The target is a YiiD C-terminal domain-containing protein from Gammaproteobacteria.

Target sequence: MNTAATLQQTIHSRIPLSRAMGFTIVTLDDEHIHASAPLEPNLNIHGTAFAGSLYAVATLTAWALAYHWLERLPFATELVLGRADIRYRQPVQGELHCRLQPEAETRTRFLQAVEQQGRGQLTLAVGINEAAIWQGRLVALQREQPA

Starting minibinder: NSEAEEGAKSFLAFVIIAQVLAERFAALGGLDELKNTQAIAAALARNGLEDAWFILEKSETKDGDEKGEVSFKLSDESEEEYEMSVTFKQQ

This is the structural model for those sequences.
């Protein structure tokens, strides 16, 4: 099973809402993630995507990429979202698509901080169908002793 | 009370708040701190988050768009405080 499919299954298991909304990782590598969700389970009464679903898929997209980076560290970490901001510019009338491609330096600095200091902070921005933008701050913490 | 349960509850709270603000903005033609606070509280309670404590403040971006800023805790006794903002394009 490839890395994207394994991570998607982990998210669905830990966050049942993600399964209900149909959260799907379309592509994933160290530099980029593209996630999607179908419109149908995420419809509002106006025939466009629920604002909450747009937020949820964007948050999961950012979390997934950061989690993917952290999995390669030689110790367990805890990943927490401390702040999130979303700007809705226009409705989404089709499939939900979230894209995130941070600079490579962002990943390197984050992982170095976590590996060397046991703690790192990360700000990521997710584009949502060119209709909204999400920005959040995530914090990774090295866990004490193995779980 | 596990870390996974805490994360699931905070994620749900974020989603509910974003959804309520968007629905109320569409219905009212703008943000209203009192009415939106009442709607958020009701929605959180319906979803098992009745202990949550939150503050909603209305503001405006540099471009004149309306912005709702929310901070919340999953309970009054929780030390973990979460923050979010939601910005709507003004028409």
């Amino acid at each position: 099973m490839n890395t994207a499919a394994t991570l998607q299954q982990t998210i669905h298991s830990r966050i049942p809402l993600s399964r209900a909304m149909g959260f799907t990782i379309v592509t994933l590598d160290d530099e980029h993630i593209h996630a999607s969700a179908p419109l149908e389970p995420n419809l509002n009464i106006h025939g466009t995507a629920f604002a909450g679903s747009l937020y949820a898929v964007a948050t999961l997209t950012a979390w997934a990429l950061a989690y993917h980076w952290l999995e390669r560290l030689p110790f367990a970490t805890e990943l927490v979202l401390g702040r999130a901001d979303i700007r809705y510019r226009q409705p989404v009338q089709g499939e939900l698509h979230c894209r995130l491609q941070p600079e490579a330096e962002t990943r390197t600095r984050f992982l170095q901080a976590v590996e060397q200091q046991g703690r790192g902070q990360l700000t990521l921005a997710v584009g949502i169908n060119e209709a909204a933008i999400w920005q959040g701050r995530l914090v990774a913490l090295q866990r004490e002793q193995p779980a | 009370n596990s870390e996974a349960e805490e994360g699931a509850k905070s994620f749900l709270a974020f989603v509910i708040i974003a959804q309520v603000l968007a629905e109320r903005f569409a219905a009212l033609g703008g943000l209203d701190e009192l009415k939106n606070t009442q709607a958020i509280a009701a929605a959180l309670a319906r979803n098992g988050l009745e202990d949550a404590w939150f503050i909603l403040e209305k503001s405006e971006t540099k471009d004149g768009d309306e912005k709702g800023e929310v901070s919340f805790k999953l309970s009054d006794e929780s030390e973990e405080e979460y923050e979010m903002s939601v910005t709507f394009k003004q028409q």

Every structure and outcome here reflects a computed view of the interface, and none comes from a laboratory measurement.

## Trial 1: F11M and F14W

Do F11M and F14W, in the binder's first helix, strengthen or weaken the complex? They are predicted to weaken it. In the starting design, our reference for now, F11 nestles among the target's I15, L17, A56, T59 and L60, while F14 rests against its Y55. The variant cannot be placed reliably. Flexible methionine may fill that largely hydrophobic patch poorly, or tryptophan may be too bulky, but we cannot separate the effects.

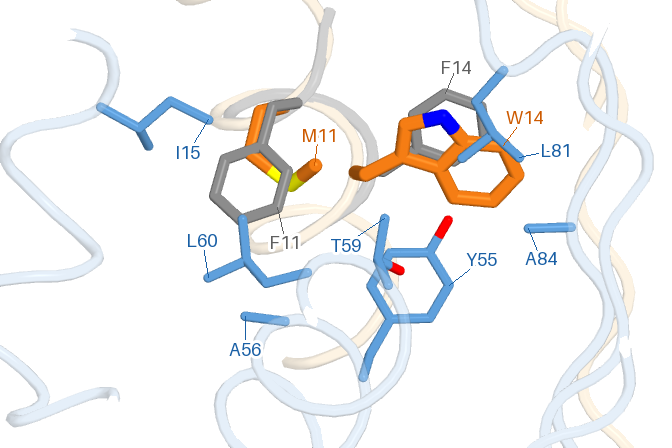
F11M and F14W laid onto the earlier pose near the target's I15, Y55 and L60, with old side chains gray, new ones orange and target residues blue. Dashes in these pictures mark polar contacts in a single prediction; some don't hold up in repeat predictions, and the text doesn't count them.

## Trial 2: D63N

Is D63N a gain-of-affinity substitution? No, predicted affinity is about the same. Neither aspartate nor asparagine at this binder loop position keeps a steady hold on the target, so the charge seems to matter little. The reference stands.

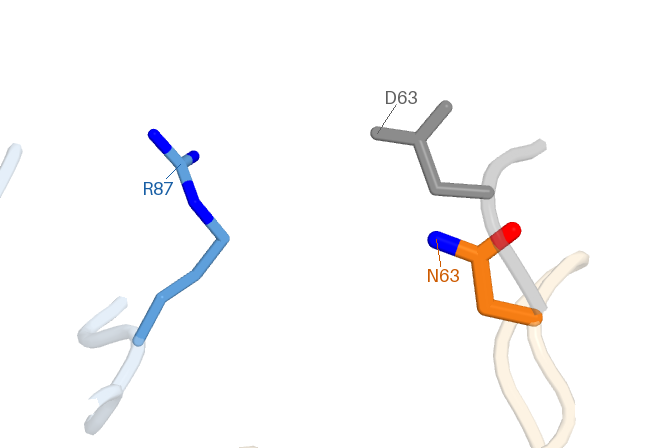
D63N, with the target's R87.

## Trial 3: V15A

Is V15A an upgrade? No, it is predicted to be a large downgrade. V15, on the binder's first helix, fits against the target's L17, G52 and A56, and with alanine no dependable binding arrangement emerges. Glycine and alanine offer little bulk, so the binder probably needs valine's branches to fill the space over them.

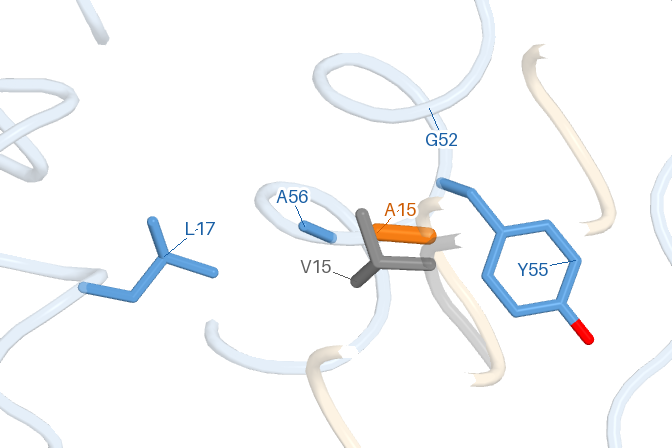
V15A, with the target's L17, G52, Y55 and A56.

## Trial 4: A22N and T87I

Is the variant with A22N and T87I a stronger binder? No, it is predicted to be far weaker, and its placement is uncertain. The binder's A22, in the first helix, only grazes the target's A51. Its T87, in the third strand, makes backbone hydrogen bonds with the target's I86 and Y88 and leans on R87. Isoleucine normally suits a strand, so crowding by asparagine is plausible, though neither substitution is tested alone.

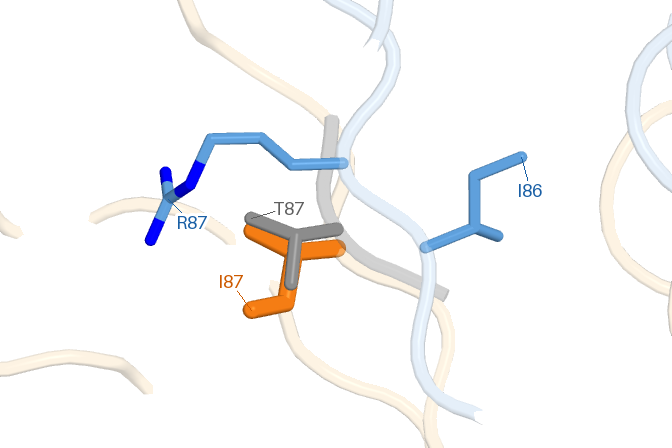
T87I, with the target's I86 and R87.

## Trial 5: F11L and F14Y

We want a binder at least as good as the reference. Does the variant with F11L and F14Y clear that bar? No, it is predicted to fall short, with no trustworthy position on the target. Leucine keeps binder position 11 hydrophobic but gives up the broad ring, while tyrosine adds a hydroxyl at 14, beside the target's Y55. As in trial 1, either substitution could be responsible.

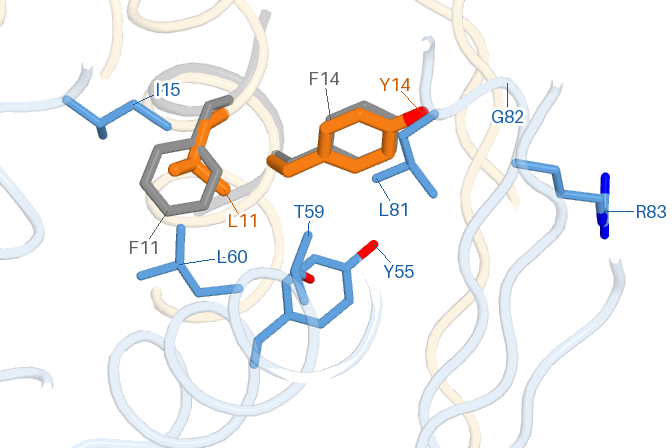
F11L and F14Y, with target residues including I15, Y55, L60 and L81.

## Trial 6: G7L and A8Q

Up, down or flat: where do G7L and A8Q send binding? Up, by prediction. Neither original residue in the binder's first helix has a lasting contact, whereas L7 now reaches the target's I15 and Q8 lies against its P16. The pair probably extends the buried surface, and replacing glycine may also steady the helix. Both substitutions enter the reference.

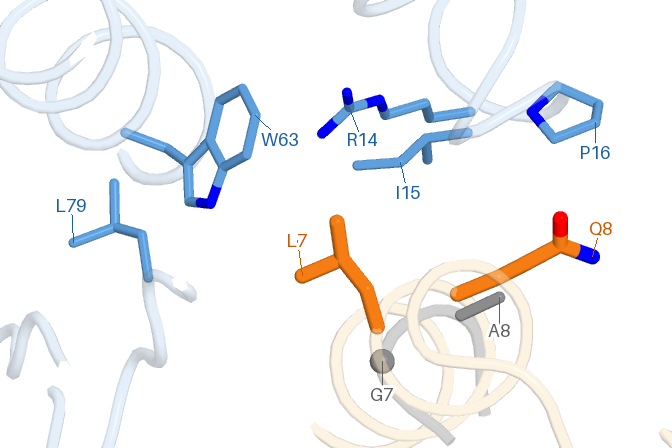
G7L and A8Q, with target residues including R14, I15 and P16.

## Trial 7: A22L and S85E

Do A22L and S85E strengthen or weaken the complex? They weaken it greatly in the prediction, leaving no reliable arrangement. In the reference, the binder's S85 pairs its backbone with the target's A84 and I86 and hydrogen-bonds to D85. Glutamate would put a negative charge beside that aspartate, while leucine at binder position 22 might crowd the target's A51. Either could account for the loss.

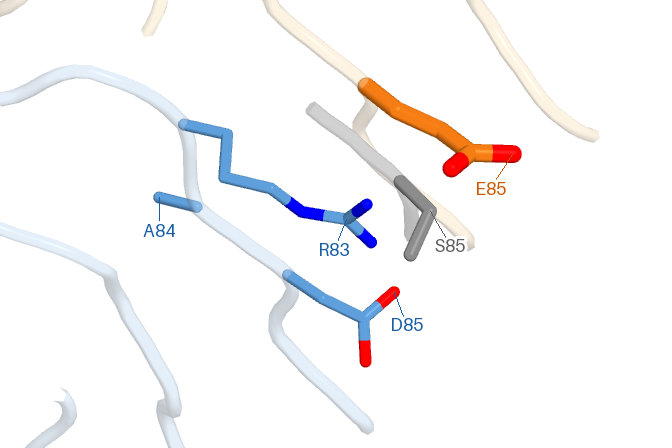
S85E, with the target's R83, A84 and D85.

## Trial 8: Y82L and E83K

Do Y82L and E83K, in the binder's third strand, bring a gain of affinity? No, they reduce predicted affinity. Position 82 only brushes the target with either side chain. K83 keeps the backbone bonds to the target's G82 and A84 but loses glutamate's salt bridge and packing with R83. The binder's L7 also slips off the target's I15. Setting lysine opposite arginine is the likelier cause, though it is not isolated.

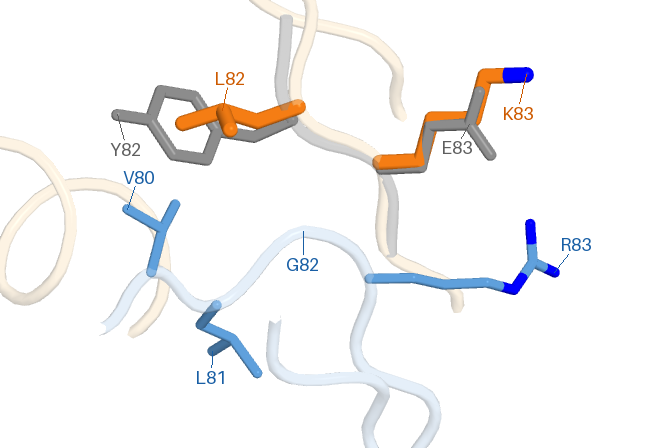
Y82L and E83K, with the target's V80, L81, G82 and R83.

## Trial 9: S85T

Is S85T an upgrade? No, on this reference it is a large predicted downgrade. Threonine preserves the binder's strand pairing and its hydrogen bonding to the target's D85, while adding packing against D85 and a hydrogen bond to the target's R83. These contacts do not explain the drop. S85 stays.

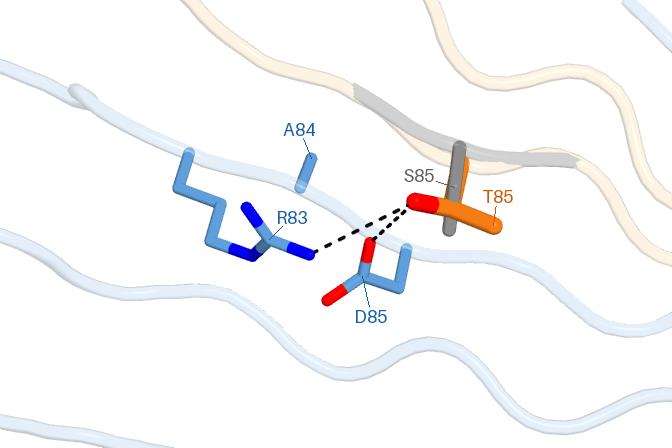
S85T, with the target's R83, A84 and D85.

## Trial 10: K89P

Is the K89P variant a stronger binder? Yes, it is predicted to be stronger. K89, in the loop after the binder's third strand, makes a backbone hydrogen bond with the target's Y88 and lies against R89. Proline loses that bond and touches both only lightly. The gain may instead come from stiffening the strand's end or removing a positive charge beside arginine. P89 joins the reference.

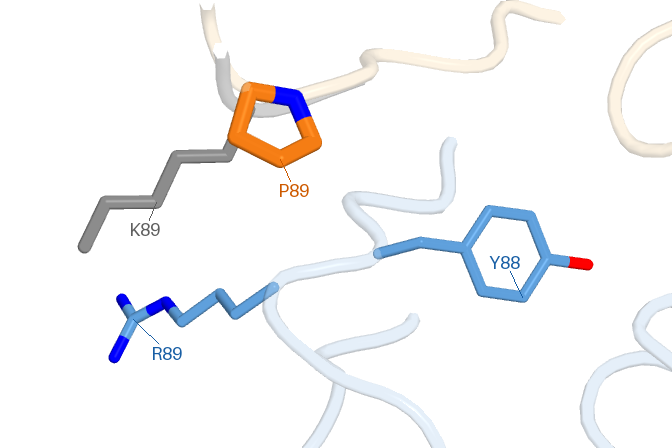
K89P, with the target's Y88 and R89.

## Trial 11: Q8F and F14Y

Does the variant with Q8F and F14Y at least match the reference? No, its predicted binding falls short. The binder's Q8, which in this reference hydrogen-bonds to the backbone of the target's R14, gives way to a ring resting on P16. Y14 keeps phenylalanine's contacts with the target's Y55, L81 and A84 and adds hydrogen bonds to the backbone of L81, G82 and R83. Yet the binder's L7 loses the target's I15, and F11 loses L17. The new bonds may not repay the disturbed helix packing.

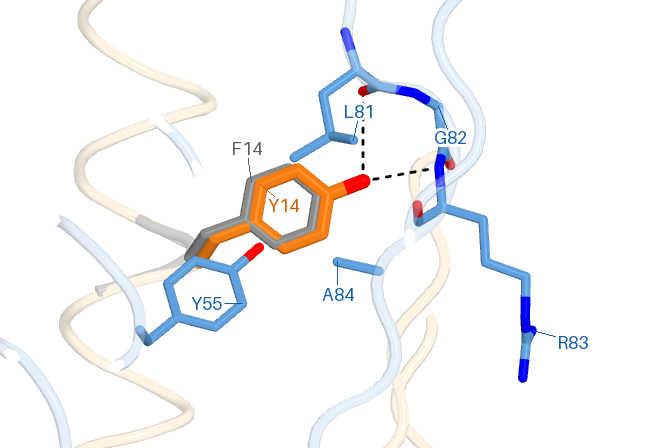
F14Y, with the target's Y55, L81, G82, R83 and A84.

## Trial 12: S85T with P89 in place

Does S85T now move binding up, move it down or leave it flat? Predicted binding goes up. T85 keeps the strand pairing and hydrogen bonding to the target's D85 and adds packing against it, while the binder's M84 gains contact with the target's Y55. Threonine favors strands, but that was equally true in trial 9. The two backgrounds differ only by K89P, so the effect appears to depend on context, for reasons the contacts leave unclear. T85 is carried forward.

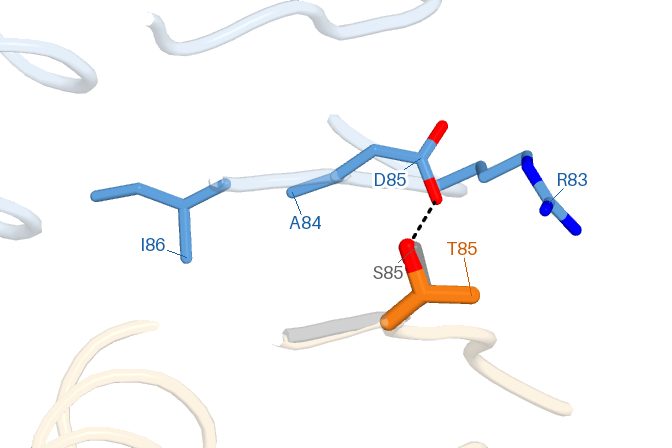
S85T, with the target's R83, A84, D85 and I86.

## Trial 13: R24Q and Q90R

Do R24Q and Q90R strengthen or weaken the complex? The prediction is that they strengthen it. Binder position 24, in the first helix, and position 90, in the terminal loop, have no persistent contact with the target before or after, so the contacts offer no explanation. Both substitutions pass into the reference.

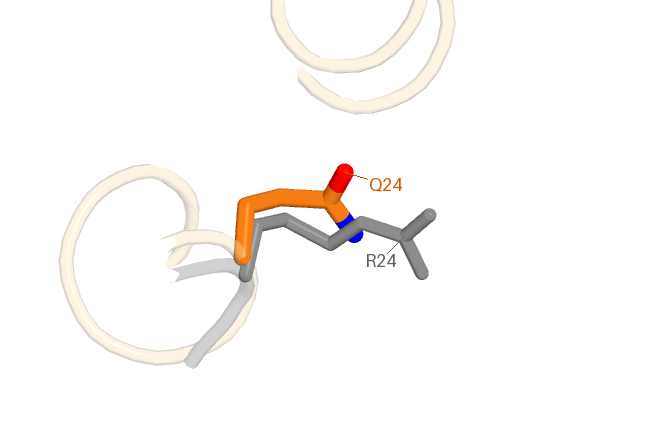
R24Q, with no target residue near enough to draw.

## Trial 14: F14R and F88W

Do F14R and F88W give a gain of affinity? No, predicted affinity is essentially unchanged. The binder's R14 still lies along the target's Y55 and L81, trading contact with A84 for hydrogen bonds to the backbone of L81 and G82. W88, like phenylalanine, meets the target's Y88, which the binder's P89 now also contacts. However, the binder's V15 loses the target's Y55, and E83 loses its backbone bond to G82. Gains and losses seem to cancel, and the reference stays.

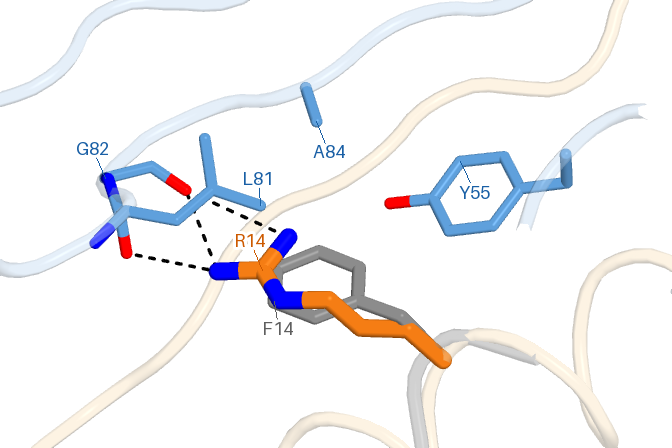
F14R, with the target's Y55, L81, G82 and A84.

## Trial 15: G48D and F88W

Is the pairing of G48D and F88W an upgrade? No, the prediction is a severe downgrade. The binder adopts a different pose, in which loop position 48, previously uninvolved, forms a salt bridge with the target's R109 and W88 loses the target's Y88. Since F88W was tolerated in trial 14, suspicion falls on G48D, which may distort the loop or favor a competing arrangement.

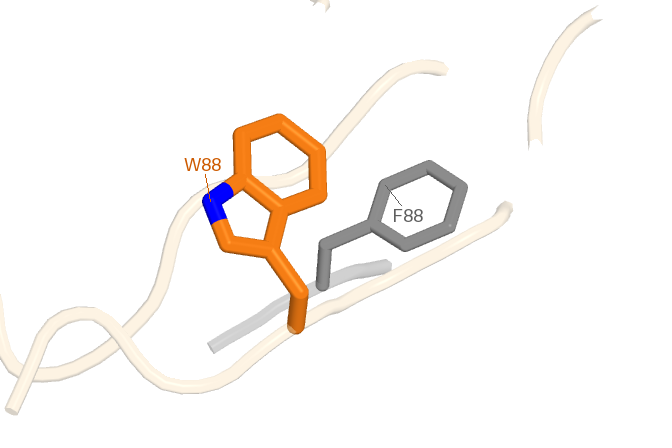
F88W, with the earlier binder laid onto the variant's pose and no target residue near enough to draw.

## Trial 16: F14R

Does F14R alone make a stronger binder? No, it is expected to bind about as well. Arginine again lies against the target's Y55 and L81 and bonds to the backbone of L81 and G82, while the binder's V15 and E83 lose the same contacts as in trial 14. Its long side chain apparently stands in for the ring, and the similar result suggests that F88W added little there. F14 stays.

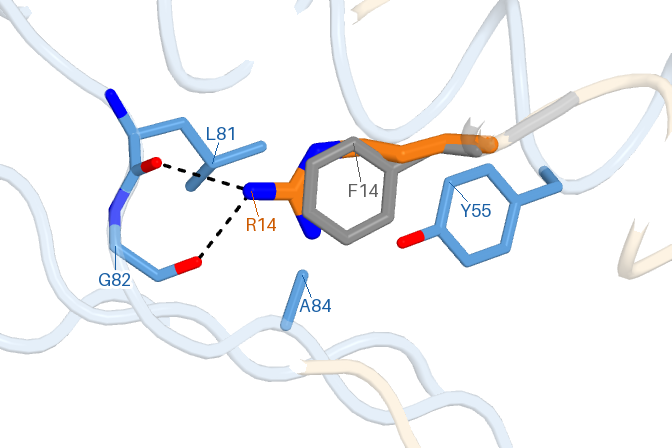
F14R, with the target's Y55, L81, G82 and A84.

## What the target wants

The best design comes from trial 13 and carries G7L, A8Q, R24Q, S85T, K89P and Q90R. Its modelled interface is confident, and it is predicted to bind far better than the start.

Final sequence: NSEAEELQKSFLAFVIIAQVLAEQFAALGGLDELKNTQAIAAALARNGLEDAWFILEKSETKDGDEKGEVSFKLSDESEEEYEMTVTFPRQ

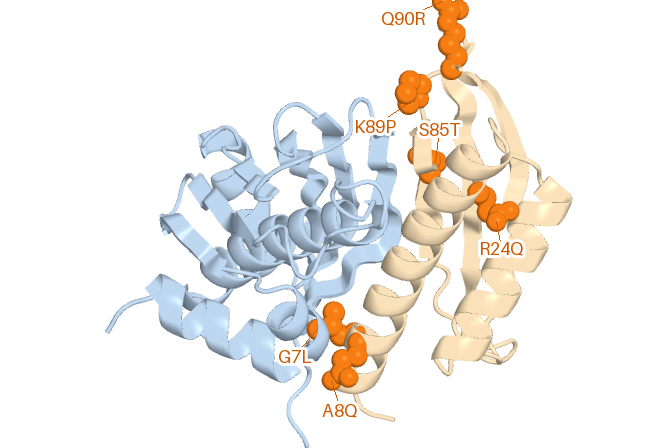
The final complex, with the target pale blue, the binder pale orange and the side chains that differ from the start as orange spheres.

The predictions favor a helix that covers the target's hydrophobic patch. That means keeping the binder's F11 among the target's I15, L17, A56, T59 and L60, and V15 over G52 and A56, with L7 and Q8 extending the contact to the target's R14, I15 and P16. Binder position 14 accepts phenylalanine or arginine against the target's Y55. The binder's Q19, never varied, hydrogen-bonds to the backbone of the target's A51 and G52.

They also favor a strand, binder positions 83 to 88, paired with the target's G82 to Y88. It presents glutamate at 83 to the target's R83, a small hydroxyl side chain at 85 to D85, and an aromatic ring at 88 to Y88. Proline is preferred at binder position 89, and threonine beats serine at 85 only with that proline present. Untested salt bridges join the binder's E3 and D65 to the target's R143 and R87, respectively.

The predictions argue against shrinking the binder's V15 and, less conclusively because the substitutions came in pairs, against replacing F11, enlarging A22, putting aspartate at 48 or facing the target's R83 or D85 with a like charge. Extra hydrogen bonds or a new salt bridge do not ensure a predicted gain, especially when existing contacts are lost.